# Fitting an antibody to an aromatic and acidic site on a DUF7660 protein

This site on the DUF7660 domain-containing protein from a Chitinophagaceae bacterium mixes tyrosines and aliphatic side chains with charged, mostly acidic groups. An antibody Fv must cover the nonpolar surface while finding partners for the polar atoms it buries.

Target: MQFPDTNNINSRESFIEFIELLHADLNQNKEKWENSTLETFLETLAQYAKDIQGYYDYSTPGINADTPSWKVFADMLIGASVYE

Starting Fv: VH: DVQLQESGPSLVKPSQTLSLTCSVTGDSISSYFWSWIRKFPGNRLEYMGYVFYNDDTIYNPSLKSRISITRDTSKNQYYLDLNSVTTEDTATYYCANFNLRYWGQGTLVTVSA VL: DIVLTQSPATLSVTPGNSVSLSCRASQSIGYRLHWYQQKSHESPRLLIKARGERMSGIPSRFSGSGSGTDFTLSINSVETEDFGMYFCQQNKGFLITFGGGTKLEIK

Predicted starting complex, target first:
């Protein structure tokens, strides 16, 4: 099983494919999702959206989370599954 | 069941590179993220960093100039390299999964001349 | 960096008595505080995860409470297998930090 590289998520169509893969991961690996309910997922999505610039500053300097992109949205969704 | 096991030398000389391997069974390192932690004499724990499914890394800023964490998904292994070690890097080194639920046994690495 | 300060450094207790271990964060971390136990010659074991949720298989005598900056691990009626090191850990801001630990030892 493979997580998609979000650097390749740059269109509505690739984002749709990403969402389908994320849904399949929830179905196959629910025990690995720290935030596997709608309530915890949405709560954490909001919190991770606040914190994601810190992730980029340490991992990939030069990405600005205030510039909307399909990649940034996909990264937020992945983070919401596991961020505590 | 996820199992992690550290391997590498137990003795490293000052100024050399400390290199460790974490071998993972029961889960794939192609997903999520994978961690290195160390425990110093005196029982202080330090989170060193982790490597993500896309090879992004986040390192403890105190180590950022000296640390590299990499992976080989074909072997289901990930690695720690810590450059320019001193005796203050003597510690037990652990690998752990993304939510720190599963830890390796730990390996003591002593840095001495 | 978020600094976690655990107190006391050492806590001596007679089995059967109850204890509380403190963890203070240098800034608010909401409910995102985790507790680990490490016995001699063992790896750390996660006891309590964020929001005070006790992990499966952890005895009900362990409980976590607190939010913001002040957190407590409570052990009701300490048993002999409970002696060892206890660490708190936070993960806000992508830089995981641990507290300095509390050693729980027999009185």
């Amino acid at each position: 099983m493979q997580f998609p590289d979000t650097n390749n998520i740059n269109s509505r169509e690739s984002f749709i494919e990403f969402i389908e893969l994320l849904h399949a991961d929830l179905n196959q690996n629910k025990e690995k999702w720290e935030n596997s309910t709608l309530e915890t997922f949405l709560e954490t999505l909001a919190q991770y959206a606040k914190d994601i610039q810190g992730y980029y500053d340490y991992s990939t300097p030069g990405i600005n989370a205030d510039t909307p992109s399909w990649k940034v949205f996909a990264d937020m969704l992945i983070g919401a599954s596991v961020y505590e | 069941d996820v199992q992690l096991q550290e391997s590498g030398p137990s003795l490293v000389k000052p100024s050399q590179t400390l290199s460790l391997t974490c071998s993972v069974t029961g889960d794939s390192i192609s997903s999520y993220f994978w961690s290195w932690i160390r425990k110093f004499p005196g029982n202080r724990l330090e989170y060193m960093g982790y490597v993500f499914y896309n090879d992004d890394t986040i390192y403890n800023p105190s180590l950022k100039s000296r640390i590299s964490i990499t992976r080989d998904t074909s072997k289901n292994q990930y690695y720690l390299d810590l450059n320019s070690v001193t005796t203050e890097d003597t510690a037990t080194y652990y690998c752990a999964n993304f939510n720190l639920r599963y830890w390796g046994q730990g390996t003591l690495v002593t840095v001495s001349a | 960096d978020i600094v976690l300060t655990q107190s006391p450094a050492t806590l001596s207790v007679t089995p059967g008595n109850s204890v509380s271990l403190s963890c203070r964060a240098s800034q608010s971390i909401g409910y995102r505080l985790h507790w680990y136990q490490q016995k001699s010659h063992e790896s750390p074991r996660l006891l309590i995860k964020a929001r005070g949720e006790r992990m499966s298989g952890i005895p009900s005598r362990f409980s976590g409470s607190g939010s913001g900056t002040d957190f407590t691990l409570s052990i009701n009626s300490v048993e002999t297998e409970d002696f060892g090191m206890y660490f708190c850990q936070q993960n806000k801001g992508f830089l995981i930090t641990f507290g300095g630990g509390t050693k729980l030892e027999i009185k």

All structures and binding effects here are computed, not measured. H: and L: mark the binder's heavy and light chains, target residues carry no prefix, and numbering is sequential along each chain.

## H:F98Y + L:F94W

H:Phe98 in CDR-H3 rests against Lys32 and Val82, and L:Phe94 in CDR-L3 against Tyr48, Tyr55 and Tyr83. The candidate is predicted to bind better and becomes the baseline. Both new rings keep that packing and add hydrogen bonds: H:Tyr98 to the Lys32 backbone, L:Trp94 to Tyr48. Either added donor could explain the gain.

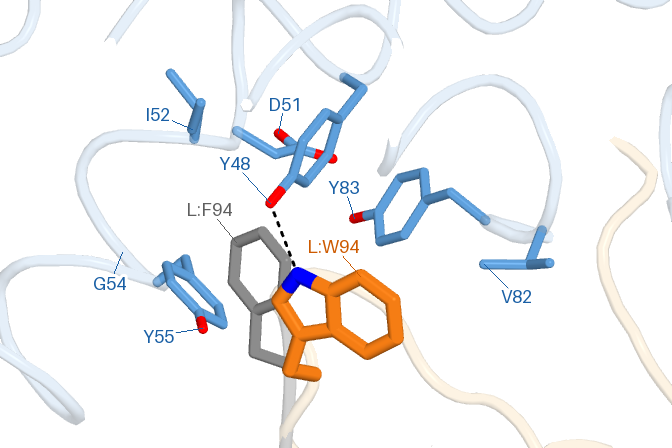
L:F94W near Tyr48, Tyr55 and Tyr83, with the old side chain gray, the new one orange and target residues blue. Dashes in these pictures mark polar contacts in a single prediction; only those that persist from model to model count as bonds in the text.

## H:Y32I + H:F33Q + H:D56N

In CDR-H1, H:Tyr32 hydrogen-bonds to Asp25 and touches Lys32 and Val82, while H:Phe33 also meets Val82. H:Asp56 in CDR-H2 hydrogen-bonds to Tyr55 and touches Ser59. Predicted affinity decreases sharply, and no reliable complex emerges. Removing neighboring rings may undermine CDR-H1, though no swap is isolated.

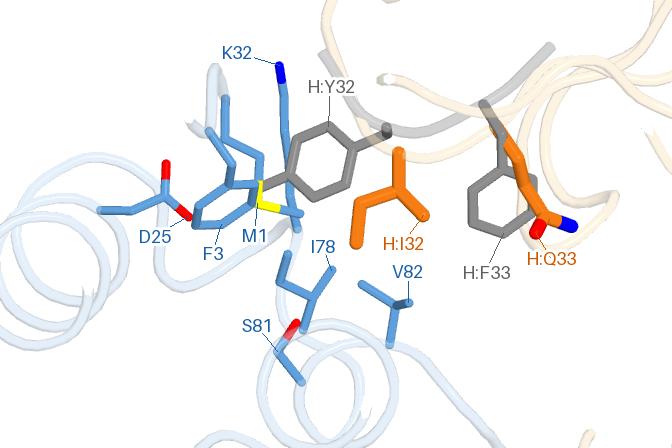
H:Y32I + H:F33Q near Asp25, Lys32 and Val82.

## H:Y32W + L:K92Y

H:Tyr32 contacts Asp25, Lys32 and Val82, whereas L:Lys92 only grazes Asp51 and Tyr83. This pair is predicted to bind far worse. Its placement on the target is uncertain, so contacts cannot show which bulky replacement is responsible.

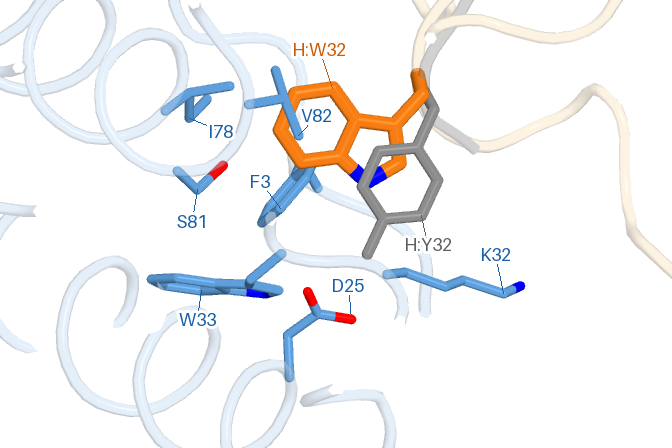
H:Y32W overlaid on the baseline pose, near Asp25, Lys32 and Val82.

## H:Y32W + L:L95I

The same H:Tyr32 swap now accompanies one at L:Leu95, which lies against Tyr58. Predicted affinity increases, and both swaps carry forward.

The pose shifts: H:Trp32 settles on Tyr48, Ile78, Gly79 and Val82, H:Tyr53 gains a hydrogen bond to Asp75, and L:Ile95 stays on Tyr58. Covering that nonpolar patch plausibly outweighs losing the Asp25 bond. L:K92Y now looks the likelier cause of the previous setback.

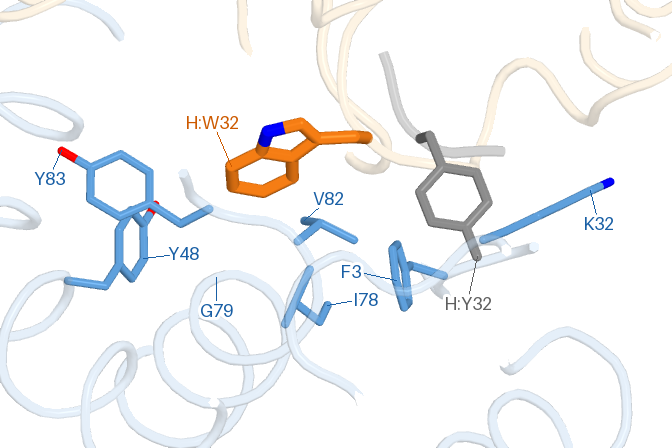
H:Y32W among Tyr48, Ile78, Gly79 and Val82.

## H:S30T + H:L100Y + L:G93D

H:Ser30 touches Gln2 and pairs backbone to backbone with Phe3. Neither H:Leu100 nor L:Gly93 has a steady target partner. The candidate is predicted to bind better and replaces the baseline. L:Asp93 hydrogen-bonds to Tyr58, a plausible source of the gain, though H:Asp27 and H:Ser31 also gain bonds to the Met1 backbone. H:Thr30 keeps the Phe3 pairing, and H:Tyr100 makes no lasting contact.

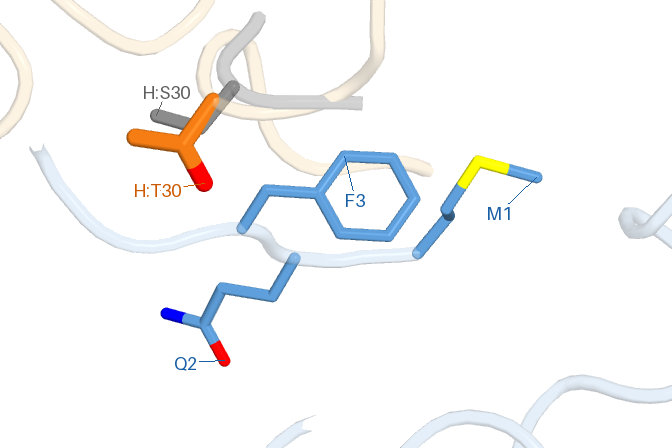
H:S30T beside Met1, Gln2 and Phe3.

## H:S28D + H:F52W

H:Ser28 sits against Gln2, and H:Phe52 against Tyr55. Predicted affinity decreases. Both replacements keep their partners, but hydrogen bonds to the Met1 and Phe3 backbones disappear, and H:Trp32 leaves Tyr48. The added charge or bulk may nudge CDR-H1 out of register.

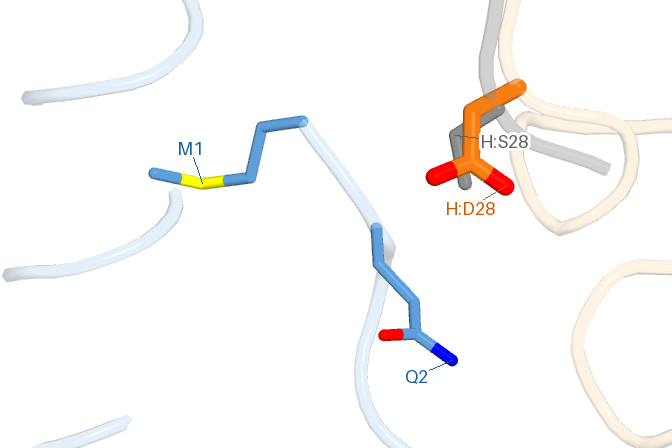
H:S28D beside Met1 and Gln2.

## H:N54H + L:K49R

H:Asn54 in CDR-H2 touches Asp5 and hydrogen-bonds to Thr6, while framework residue L:Lys49 forms salt bridges with Glu34 and Glu84. The result is a large decrease in predicted affinity. H:His54 bonds to Tyr55 instead of Thr6, and L:Arg49 retains both bridges, so the contacts leave the drop unexplained.

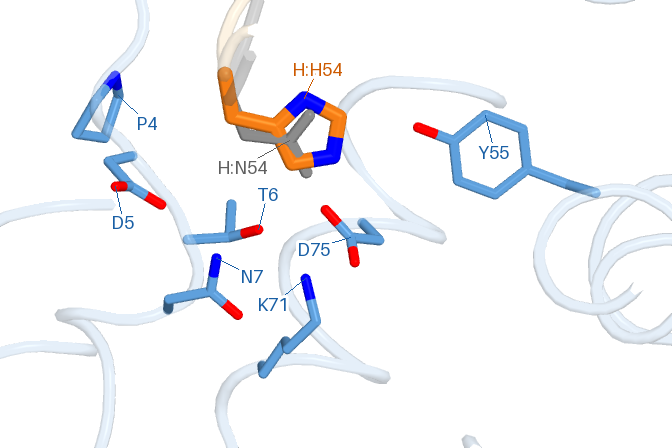
H:N54H near Asp5, Thr6 and Tyr55.

## H:Y53L + L:D93R

H:Tyr53 lies against Phe3 and Ile78 and hydrogen-bonds to Asp75, while L:Asp93 bonds to Tyr58. This candidate is predicted to bind much worse. H:Leu53 keeps only Phe3, and L:Arg93 finds no steady partner. Leucine lacks tyrosine's reach and hydroxyl, although losing the Tyr58 bond may matter too.

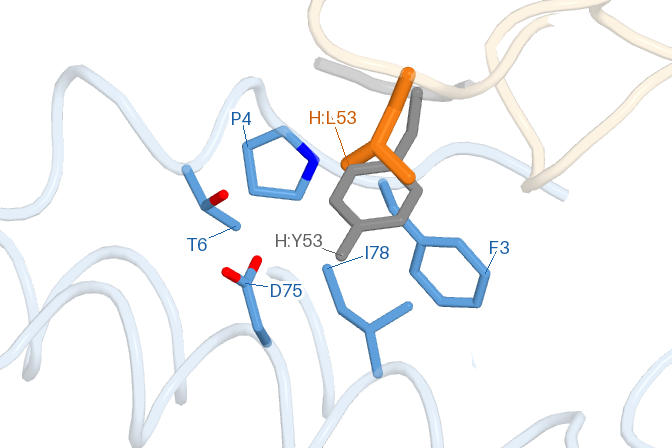
H:Y53L near Phe3, Asp75 and Ile78.

## H:S31V + H:Y98F

H:Ser31 hydrogen-bonds to the Met1 backbone. H:Tyr98 does likewise with Lys32 and touches Met1 and Val82. Predicted affinity decreases steeply. Both bonds vanish: H:Val31 merely brushes the target's N-terminus, and H:Phe98 rests on Glu34 and Val82. One or both hydroxyls probably help anchor this edge.

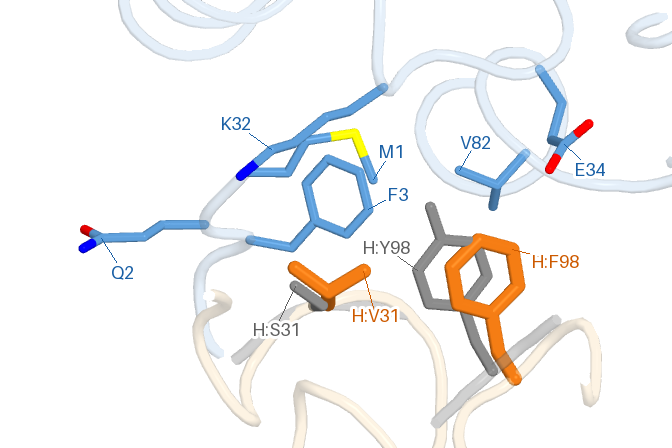
H:S31V + H:Y98F near Met1, Lys32, Glu34 and Val82.

## H:F52W + H:Y53K + H:I58R

In CDR-H2, H:Phe52 meets Tyr55, H:Tyr53 spans Phe3, Asp75 and Ile78, and H:Ile58 covers Tyr55, Tyr58 and Ser59. The trio is predicted to bind far worse, with no dependable pose. Flexible cations may be poor substitutes for nonpolar packing, even near an acid such as Asp75.

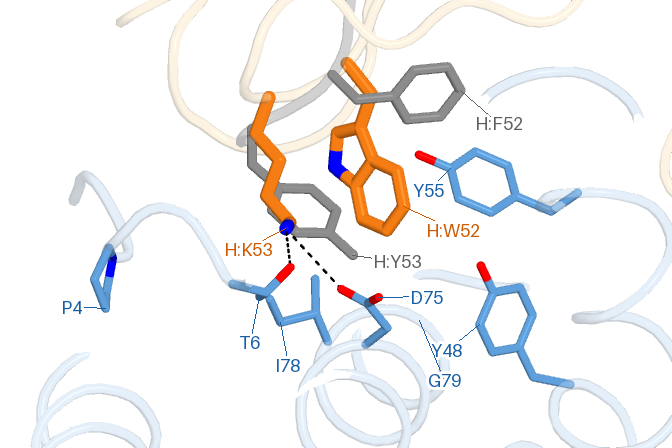
H:F52W + H:Y53K near Tyr55, Asp75 and Ile78.

## H:W32F + L:G30E + L:Y31N

H:Trp32 occupies the patch around Ile78 and Val82, while L:Gly30 and L:Tyr31 in CDR-L1 make no lasting contact. Predicted affinity increases, giving a new baseline.

H:Phe32 keeps the patch and adds Tyr83. Nearby, L:Trp94 picks up Tyr48 and a hydrogen bond to the Asp51 backbone. L:Glu30 only skims Gln47 and L:Asn31 stays clear, so the smaller ring's fit is the likeliest explanation, though it is not tested alone.

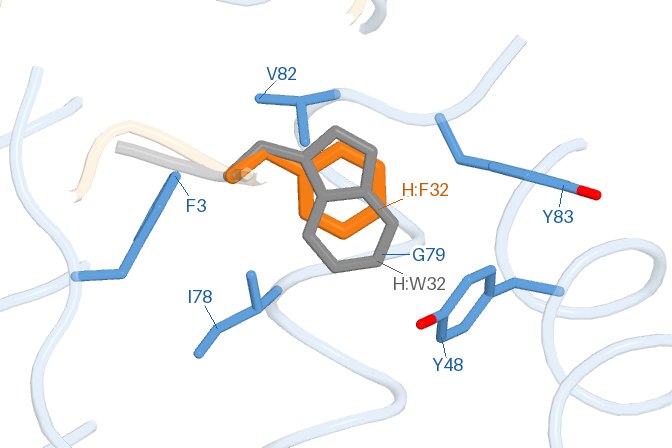
H:W32F among Tyr48, Ile78, Val82 and Tyr83.

## H:D27E + H:I58L

H:Asp27 forms a salt bridge with Lys32 and bonds to the Met1 backbone, while H:Ile58 touches Tyr55, Tyr58 and Ser59. The candidate is predicted to bind worse. H:Glu27 disengages and H:Leu58 loses Ser59, suggesting that length and branching matter even when the chemistry is conserved.

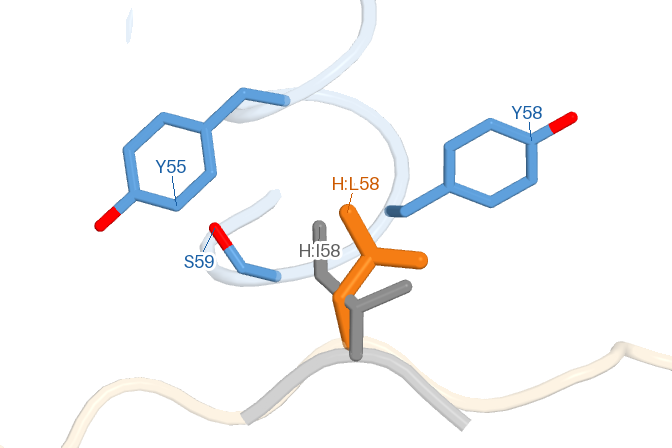
H:I58L beside Tyr55, Tyr58 and Ser59.

## H:Y53L + L:E30H

H:Tyr53 still engages Phe3, Asp75 and Ile78, and L:Glu30 hardly reaches Gln47. Predicted affinity decreases greatly. H:Leu53 again gives up Asp75 and Ile78, while L:His30 remains peripheral. Two large losses sharing H:Y53L point toward the tyrosine's importance.

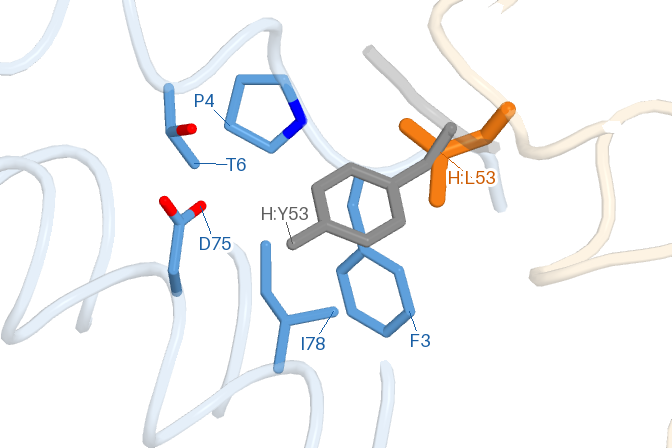
H:Y53L with Phe3, Asp75 and Ile78.

## H:S31F + H:N54S + L:R32S

H:Ser31 touches Met1, and H:Asn54 contacts Asp5 and Tyr55. L:Arg32 lies against Gln47, forms a salt bridge with Asp51 and hydrogen-bonds to Tyr83. Together the swaps are predicted to make the Fv bind far worse. H:Phe31 adds packing and H:Ser54 bonds to Asp5 and Thr6, but L:Ser32 loses its hold and H:Asp27 releases Met1. Those losses probably outweigh the gains.

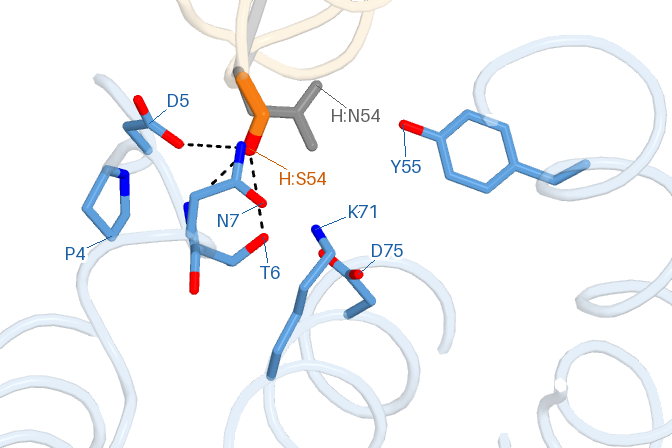
H:N54S near Asp5, Thr6 and Tyr55.

## H:R101K + L:I95L

H:Arg101 in CDR-H3 forms a salt bridge with Glu34, and L:Ile95 rests on Tyr58. Predicted affinity decreases. L:Leu95 keeps Tyr58, but H:Lys101 loses Glu34, perhaps because it lacks arginine's reach and broad charged tip.

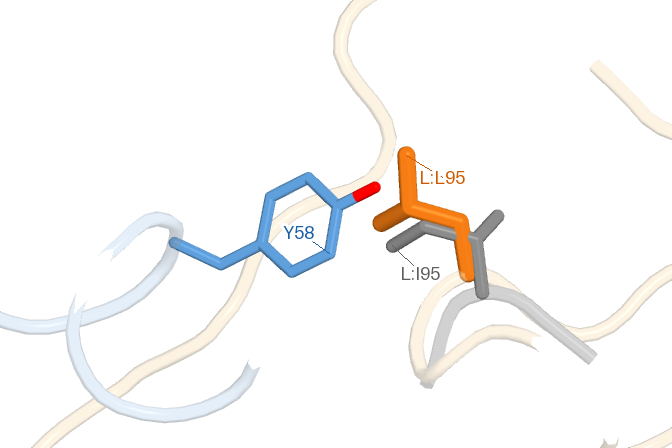
L:I95L beside Tyr58.

## The resulting design and what the predictions favor

The best design is the baseline set by H:W32F + L:G30E + L:Y31N, and it is predicted to bind far better than the starting Fv. Relative to that start, it carries H:S30T + H:Y32F + H:F98Y + H:L100Y + L:G30E + L:Y31N + L:G93D + L:F94W + L:L95I.

Final Fv: VH: DVQLQESGPSLVKPSQTLSLTCSVTGDSITSFFWSWIRKFPGNRLEYMGYVFYNDDTIYNPSLKSRISITRDTSKNQYYLDLNSVTTEDTATYYCANYNYRYWGQGTLVTVSA VL: DIVLTQSPATLSVTPGNSVSLSCRASQSIENRLHWYQQKSHESPRLLIKARGERMSGIPSRFSGSGSGTDFTLSINSVETEDFGMYFCQQNKDWIITFGGGTKLEIK

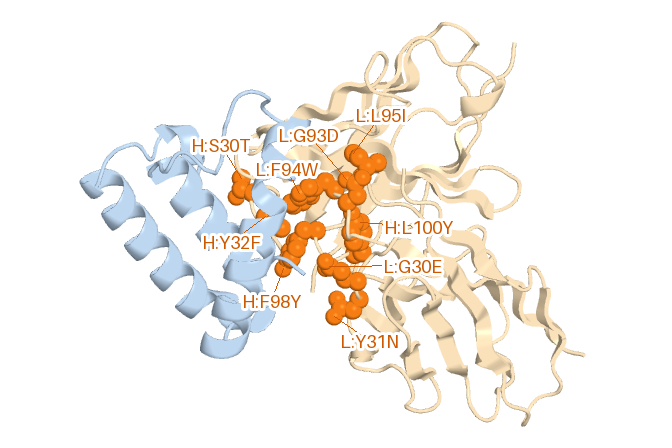
The final complex, with the target pale blue, the binder pale orange and side chains that differ from the start as orange spheres.

Because swaps always come in groups, preferences at single positions remain inferences. The predictions favor an aromatic core: H:Phe32 on the patch around Ile78 and Val82, and L:Trp94 among the target's tyrosines. They also favor rings that both pack and hydrogen-bond, with H:Tyr53 reaching Asp75 and H:Tyr98 the Lys32 backbone. H:Phe52, H:Ile58 and L:Ile95 complete the cover over Tyr55 and Tyr58.

Around that core, the preferred partners are short acids, H:Asp27 for Lys32 and L:Asp93 for Tyr58, and well-placed bases, L:Arg32 for Asp51 and H:Arg101 and L:Lys49 for Glu34. The predictions argue against leucine in place of H:Tyr53, cations on the packing face of CDR-H2, and probably bulkier rings at H:Phe52 or L:Lys92. Even swaps that preserve charge deserve caution, since each one tried accompanies lower predicted affinity.